The binder covers a patch on the VirK family protein of Brucella intermedia where several loops meet neighboring strands, mixing prolines and aliphatic side chains with acidic and basic ones. Every structure and outcome here comes from computation, with designs judged on their predicted interfaces and no affinity measured.

Target sequence: MRFAILTVLSSLIAISNASAANSATEYSKLQDRLLKGKTTFSIVDLRKCKRKDNTPIVQLEAGFRIDSFRINPGKNPTITYMRNTLSTMPDGTPAIIFLQYQVGQNDMATITFRRLSPVNYTDLEKPRVSECKLGVGLNYYP

Starting nanobody (VHH): QVQLVESGGGLVQPGRSLRLSCAASGYTVSDYLMAWYRQAPGKQRELVASITIYGRTKYADSVKGRFTISRDNGKNTVYLQMNSLKPEDTAVYYCNVSGYEYWGQGTQVTVSS

Folding the sequences together gives this model.
């Protein structure tokens, strides 16, 4: 009894090529930076984003260092990070500025802006939601 | 398209009244903090009055008791009732939404004898 063993090496190469195509997204670059612990600044220009509703707010530039984040697992994983800042309403009423970013593998992010009461966390005005394309309205820097 | 249009300014004598209107399109005024500002020549723009989504109002000390901010949600319009006008109320009056960079064109109020 003699068996000819054919070595099949070509199938491993095809799998690696498919993986390389996915690493080019802005999402994958961001995920790689964050998981390697690299300093990452999040900069948004809402003028370059789509509003979820007909809000009057169009000219906001904001930025901060991402000090904490969550990678939400699943079939369609996301990156979530946020910043809360004690501030004021335009009329001087105390407020918490709430910014939450949810970044998807399609290189789109949902940005939720809220002004909250520091007493009971109720909304002081309607929340604003923007959808930003990574590399356009939302960018990351070292 | 988002717009704010101020109207109702003019030249009046001291002690008279004016009512300013701010007609909004492209957003709902009851969803945001709405405010009136004024700017006199050579001075910085100052907050005059504000109204919250819950209807609570605030006023600058210089206008308290004389001015009243209100809104009509059915007309999507914010008002500033200005009573007992003084020469120091002379300014361009601006309506604003939530303190962002979106401004109306303003309306001139001139109080002189």
């Amino acid at each position: 009894m003699r068996f000819a063993i054919l070595t099949v090496l070509s199938s491993l190469i095809a799998i690696s090529n498919a993986s390389a195509a996915n690493s080019a997204t802005e999402y994958s670059k961001l995920q790689d930076r964050l998981l390697k612990g690299k300093t990452t600044f999040s900069i948004v220009d809402l003028r370059k984003c789509k509003r979820k509703d007909n809000t009057p707010i169009v000219q906001l530039e904001a930025g901060f260092r991402i000090d904490s984040f969550r990678i939400n697992p699943g079939k369609n994983p996301t990156i979530t990070y946020m910043r809360n800042t004690l501030s004021t309403m335009p009329d001087g009423t105390p407020a918490i500025i709430f910014l939450q970013y949810q970044v998807g593998q399609n290189d789109m992010a949902t940005i939720t802006f809220r002004r909250l009461s520091p007493v009971n966390y109720t909304d002081l005005e309607k929340p604003r939601v923007s959808e930003c394309k990574l590399g356009v309205g939302l960018n990351y820097y070292p | 398209q988002v717009q704010l249009v101020e109207s109702g300014g003019g030249l009046v004598q001291p002690g008279r009244s004016l009512r300013l209107s701010c007609a909004a399109s492209g957003y709902t005024v009851s969803d945001y903090l709405m405010a009136w500002y004024r700017q006199a020549p050579g001075k910085q723009r100052e907050l005059v009055a504000s109204i919250t989504i819950y209807g609570r109002t605030k006023y600058a000390d210089s206008v308290k008791g004389r001015f009243t901010i209100s809104r009509d949600n059915g007309k999507n319009t914010v008002y500033l009732q200005m009573n007992s006008l003084k020469p120091e109320d002379t300014a361009v009056y601006y309506c604003n939404v939530s303190g962002y960079e979106y401004w109306g064109q303003g309306t001139q109020v001139t109080v002189s004898s």

Numbering is sequential along each chain rather than by an antibody scheme. Each step mutates the parent sequence, meaning the best binder so far.

## Step 1: Y32->D + Y100->R

Binder Y32 in CDR1 rests against target T55, P56, E125, K126 and R128, while Y100 in CDR3 touches target I57 and hydrogen-bonds to R128. With both replaced, the modelled interface deteriorates sharply. No reliable binding pose emerges. Losing two aromatic rings is a plausible cause, though their effects cannot be separated.

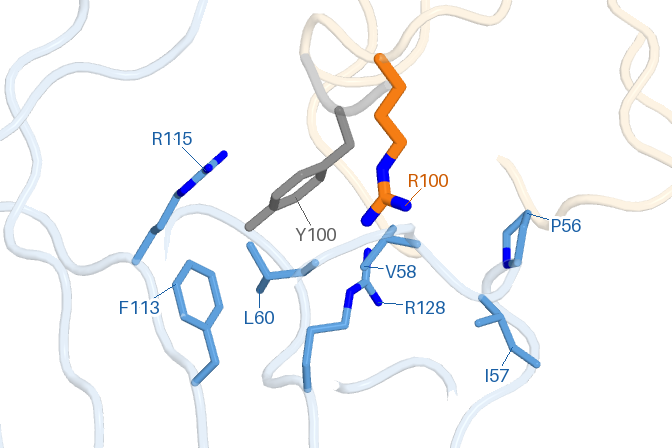
Binder Y100->R near target F113, R115 and R128, with the old side chain gray, the new one orange and target residues blue. Only one of the repeated predictions is pictured each time, with dashes for its possible hydrogen bonds; a bond that most other predictions lack is treated as absent in the text.

## Step 2: R56->N + V97->F

Binder R56 in CDR2 grazes target T93, and V97 in CDR3 lies against target P56. The prediction is essentially unchanged, and the parent sequence stays. Binder N56 makes no lasting contact, and F97 still meets target P56, so the larger ring seems to add little. Binder S98 shifts its backbone hydrogen bond from target R115 to R128, which binder Y100 releases.

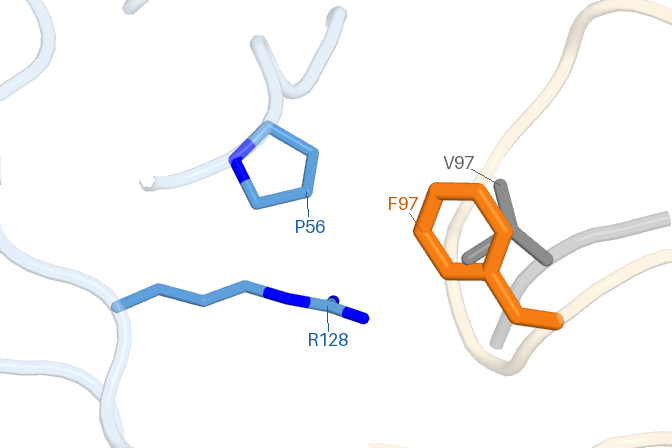
Binder V97->F beside target P56 and R128.

## Step 3: L33->F + S50->L

Binder L33 in CDR1 contacts target M89 and D91, and S50 in CDR2 hydrogen-bonds to that aspartate. This pair is predicted to bind worse and is dropped. Binder F33 trades target D91 for P90 and E125, while binder L50 touches the aspartate without a hydrogen bond. Binder L47 loses it altogether, suggesting that poorer accommodation of this acidic side chain contributes.

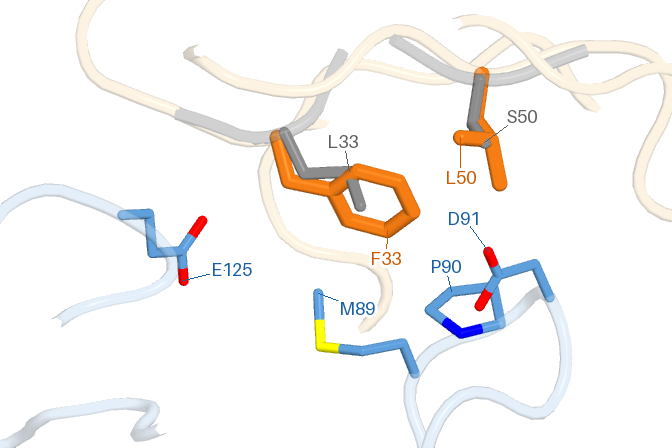
Binder L33->F + S50->L with target M89, P90, D91 and E125.

## Step 4: G26->L + T52->S

Binder G26 in CDR1 only brushes target N54, and T52 in CDR2 has no regular partner. The variant comes out ahead in the prediction and becomes the parent sequence. Binder L26 and framework Q3 now meet target P56, while binder Y27 adds target T55 and binder L33 adds target P90. Since binder S52 still lacks a partner, nonpolar packing by the leucine is the likelier explanation, although it is not tested alone.

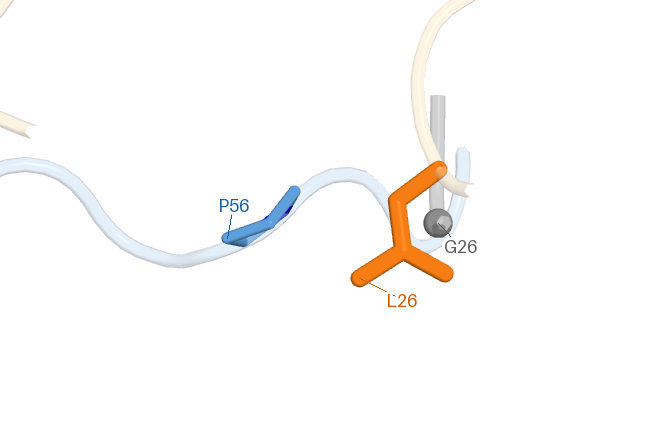
Binder G26->L next to target P56.

## Step 5: L26->S + L33->Y

Binder L26 covers target P56, and binder L33 spans target M89, P90 and D91. The modelled interface deteriorates, so both leucines stay. Binder Y33 keeps its contacts and adds hydrogen bonds to target D91, but binder S26 merely skims target R51 and N54, and binder Y100 loses target R128. The lost packing may outweigh the new polar bonds.

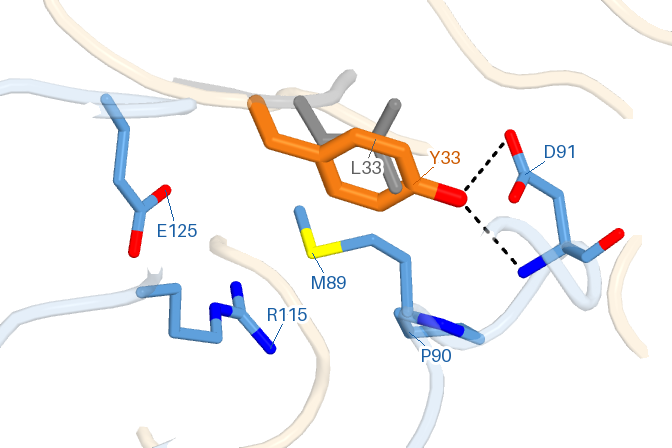
Binder L33->Y among target M89, P90, D91 and E125.

## Step 6: L26->G + K58->D

Binder L26 sits on target P56, while K58 in CDR2 lies against target D91 and hydrogen-bonds to T93. Predicted binding is far worse, and neither mutation is kept. The glycine gives up the proline contact, and binder D58 puts a negative charge beside target D91. Repulsion probably compounds the lost packing, despite a new salt bridge from binder R56 to that aspartate.

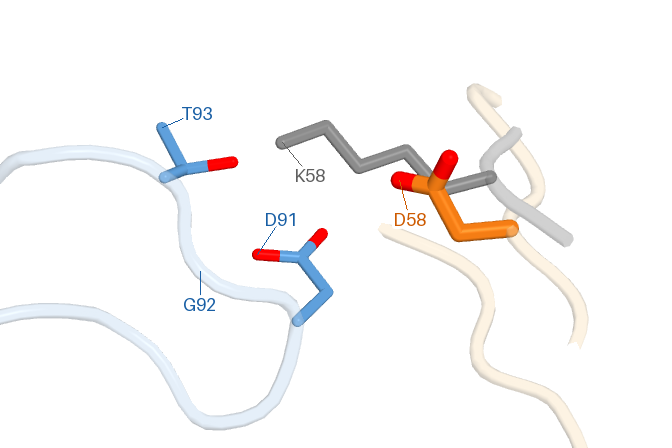
Binder K58->D facing target D91, G92 and T93.

## Step 7: K58->A + Y100->R

Binder K58 engages target D91 and T93, and binder Y100 contacts target V58 and hydrogen-bonds to R128. The design falls far behind in the prediction and is set aside. It cannot be placed confidently on the target. As in step 1, an arginine near target R128 may be repelled, but removing the lysine could also matter.

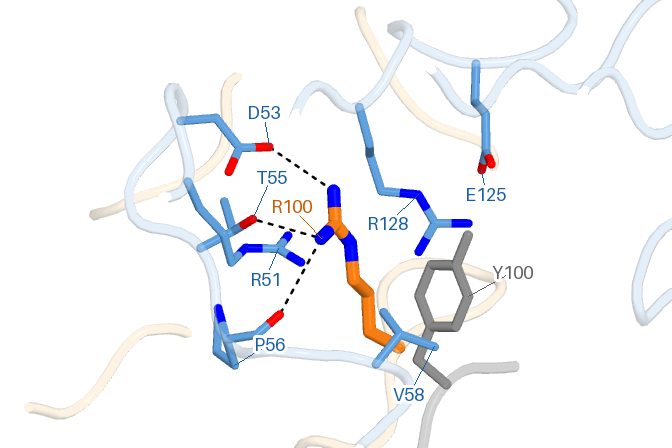
Binder Y100->R with target P56, V58, E125 and R128.

## Step 8: Y32->H + I53->V

Binder Y32 lies along target E125, K126 and R128, and I53 in CDR2 touches target L124 and E125. The modelled interface deteriorates greatly, leaving the parent sequence in place. Binder H32 makes only glancing contacts, and V53 retains just target E125. The smaller, more polar histidine may be unable to fill the tyrosine's space.

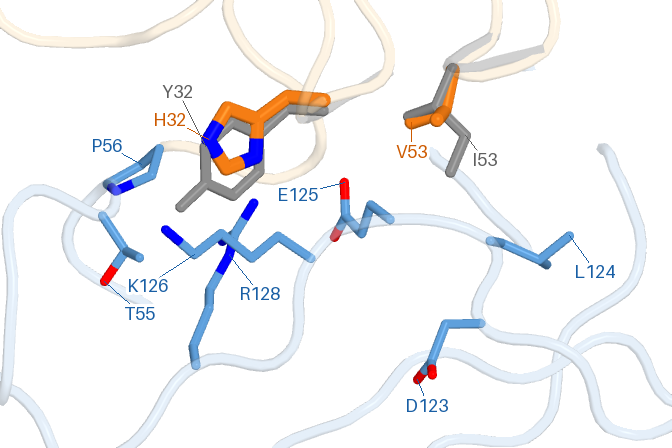
Binder Y32->H + I53->V beside target L124, E125, K126 and R128.

## Step 9: I53->V + E101->V

Binder I53 contacts target L124 and E125, whereas E101 in CDR3 has no stable partner. The result is predicted to bind better, and both mutations carry forward. Binder V101 nestles against target I57, V58 and L60 and makes a backbone-to-backbone hydrogen bond with I57, although binder Q3 and L26 leave target P56. Binder V53 again keeps only target E125. The gain probably comes from offering a nonpolar loop a nonpolar partner. It also shows that binder V53 can be tolerated, pointing to the histidine in step 8.

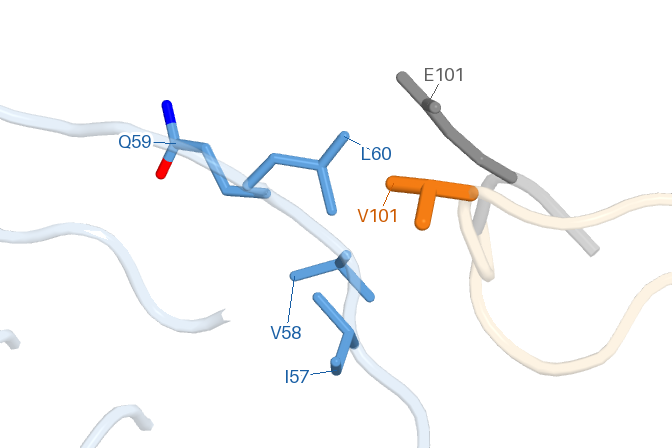
Binder E101->V alongside target I57, V58, Q59 and L60.

## Step 10: Y54->R + G99->R

Binder Y54 in CDR2 hydrogen-bonds to the backbone of target D123, and G99 in CDR3 lightly touches target I57, V58 and P90. By the model, this variant is less likely to bind, and it is discarded. Binder R54 loses the hydrogen bond. Binder R99 reaches target P90 and bonds to the backbone of T88 and M89, but sits near target R115, where repulsion may cancel those gains.

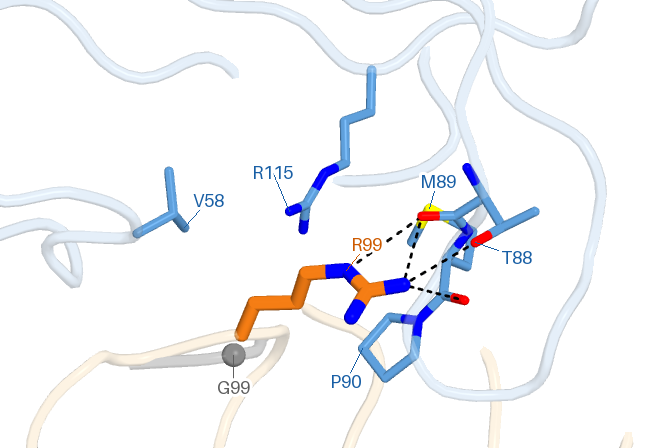
Binder G99->R near target T88, M89, P90 and R115.

## Step 11: Y27->R + S98->W

Binder Y27 in CDR1 rests on target T55 and P56, while S98 in CDR3 hydrogen-bonds with target R115, E125 and R128. The pair comes out far behind in the prediction and is not retained. Without a dependable pose the cause is uncertain, but tryptophan is probably too bulky for the serine's polar niche, and an aromatic contact is removed as well.

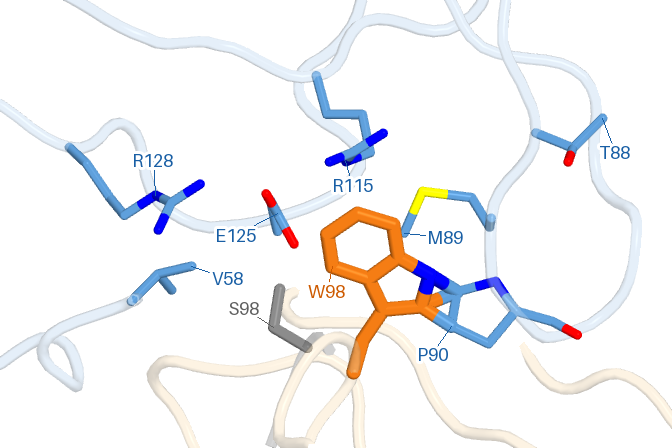
Binder S98->W amid target P90, R115, E125 and R128.

## Step 12: Y32->D + R56->K

Binder Y32 contacts target P56, E125, K126 and R128, while binder R56 hardly reaches target T93. The design is predicted to bind much worse, so the parent sequence stands. Binder D32 forms a salt bridge with target R128 and bonds to the K126 backbone, but lies close to the acidic E125. Binder L33 and V53 lose contacts with that glutamate, and binder K56 has no steady partner. Repulsion and the missing ring are the likely costs.

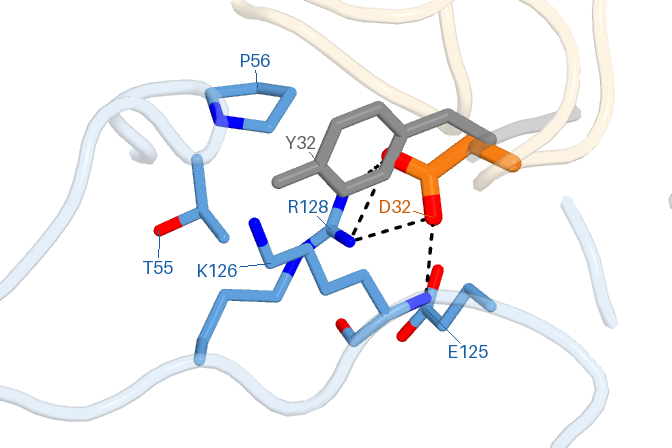
Binder Y32->D with target P56, E125, K126 and R128.

## Step 13: Y54->K + V101->W

Binder Y54 bonds to the backbone of target D123, and binder V101 lies against target I57, V58 and L60. The modelled interface improves, making this the parent sequence. Binder W101 contacts target Q59 and L60, with its backbone hydrogen bond now going to Q59, and binder Q3 engages target P56 and I57. Binder K54 has no lasting contact, so the reorganized packing around the tryptophan seems the likelier source of the gain, though neither mutation is isolated.

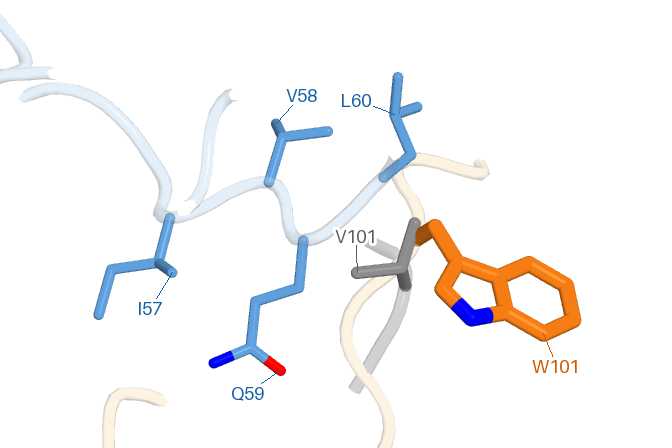
Binder V101->W alongside target I57, V58, Q59 and L60.

## Step 14: Y27->I + S50->R

Binder Y27 covers target N54, T55 and P56, while binder S50 now only grazes target D91. The model rates this variant far less likely to bind, and it is dropped. No trustworthy pose is available to explain why. Isoleucine may cover the loop less well than a flat ring, or arginine may be too large despite the nearby negative charge.

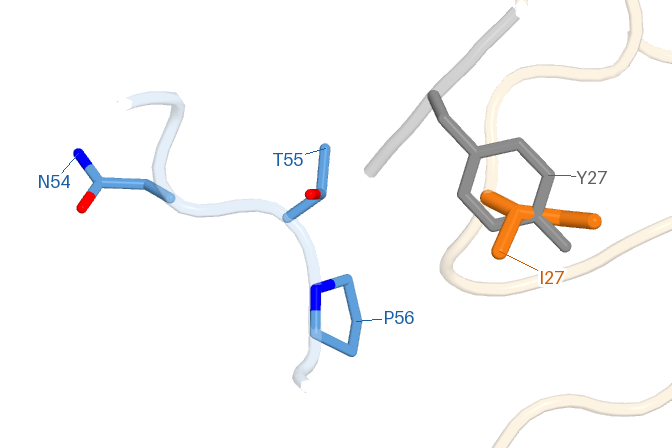
Binder Y27->I beside target N54, T55 and P56.

## Step 15: S98->R + W101->I

Binder S98 hydrogen-bonds to target R115 and E125, and binder W101 lies on target Q59 and L60. Predicted binding becomes much worse, and both mutations are left behind. The complex has no well-defined arrangement. Crowding at binder position 98 would fit step 11 too, though repulsion from target R115 or loss of the tryptophan could contribute.

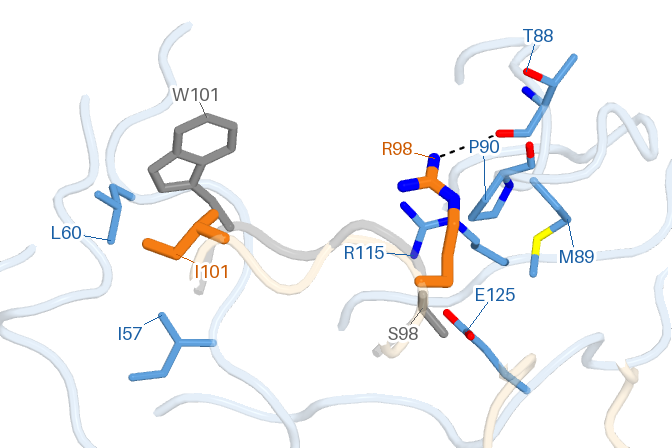
Binder S98->R + W101->I with target I57, L60, R115 and E125.

## Step 16: Y100->K + Y102->H

Binder Y100 now sits among target P56, V58, F113, R115 and R128 and hydrogen-bonds to E125. Its CDR3 neighbor Y102 touches target I57 and Q59. The modelled interface deteriorates severely, so both tyrosines stay. Binder K100 brings positive charge near target R128, binder H102 has no steady contact, and binder Q3 and L26 lose target I57. Lost aromatic packing and repulsion probably act together.

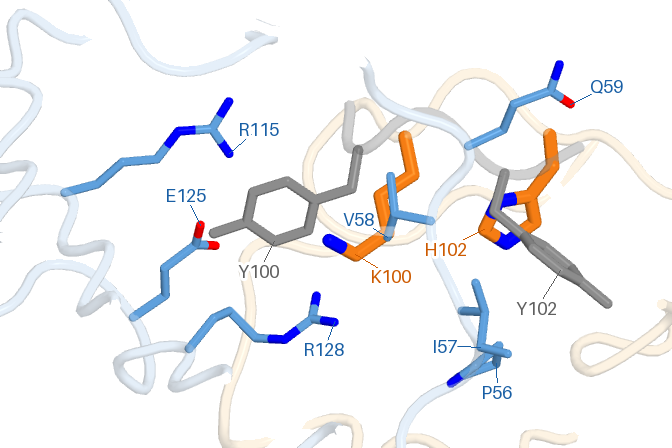
Binder Y100->K + Y102->H near target I57, Q59, R115 and R128.

## Step 17: Y27->N + Y100->E

Binder Y27 lies over target N54, T55 and P56, and binder Y100 fills the site lined by target P56, V58, F113, R115 and R128. This design comes out behind in the prediction and is not adopted. Binder N27 loses its hold on the loop, while E100 forms a salt bridge with target R128. One complementary charge apparently cannot make up for two rings.

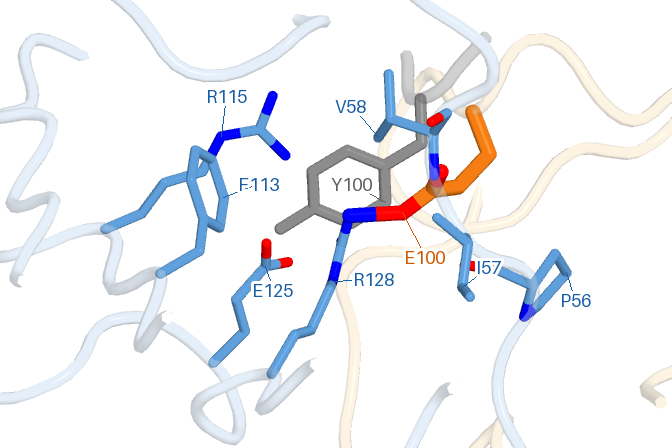
Binder Y100->E among target V58, F113, R115 and R128.

## The resulting design

The best design is that of step 13, which carries G26->L + T52->S + I53->V + Y54->K + E101->W. It is predicted to bind far better than the start, with a confidently modelled interface.

Final sequence: QVQLVESGGGLVQPGRSLRLSCAASLYTVSDYLMAWYRQAPGKQRELVASISVKGRTKYADSVKGRFTISRDNGKNTVYLQMNSLKPEDTAVYYCNVSGYWYWGQGTQVTVSS

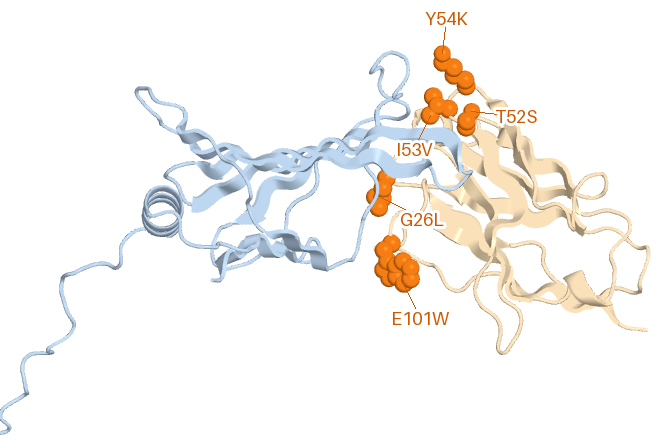
The whole final complex, with the target pale blue, the binder pale orange and side chains that differ from the start as orange spheres.

## What the predictions favor

The predictions favor broad nonpolar coverage of the target loop from N54 to L60. Binder L26, Y27, V97 and Y102 supply it with help from Q3, and binder position 101 suits a hydrophobic residue, with tryptophan in the best design. Tyrosines are preferred at binder positions 32 and 100, where they lie against both nonpolar and charged target side chains. Every replacement of binder Y27, Y32 or Y100 comes out behind, though always alongside a second mutation.

The polar contacts appear to need a small hydrogen-bonding serine at binder position 98, facing target R115 and E125, and a lysine at binder position 58, beside target D91. Nearby, binder L33 and S50 fare better than the variants carrying larger residues there. Binder positions 52, 53, 54 and 56 tolerate some change.

The modelled results argue against acidic side chains beside target D91 or E125, basic ones beside target R115 or R128, and bulk at binder position 98. They also discourage trading established aromatic packing for a single salt bridge.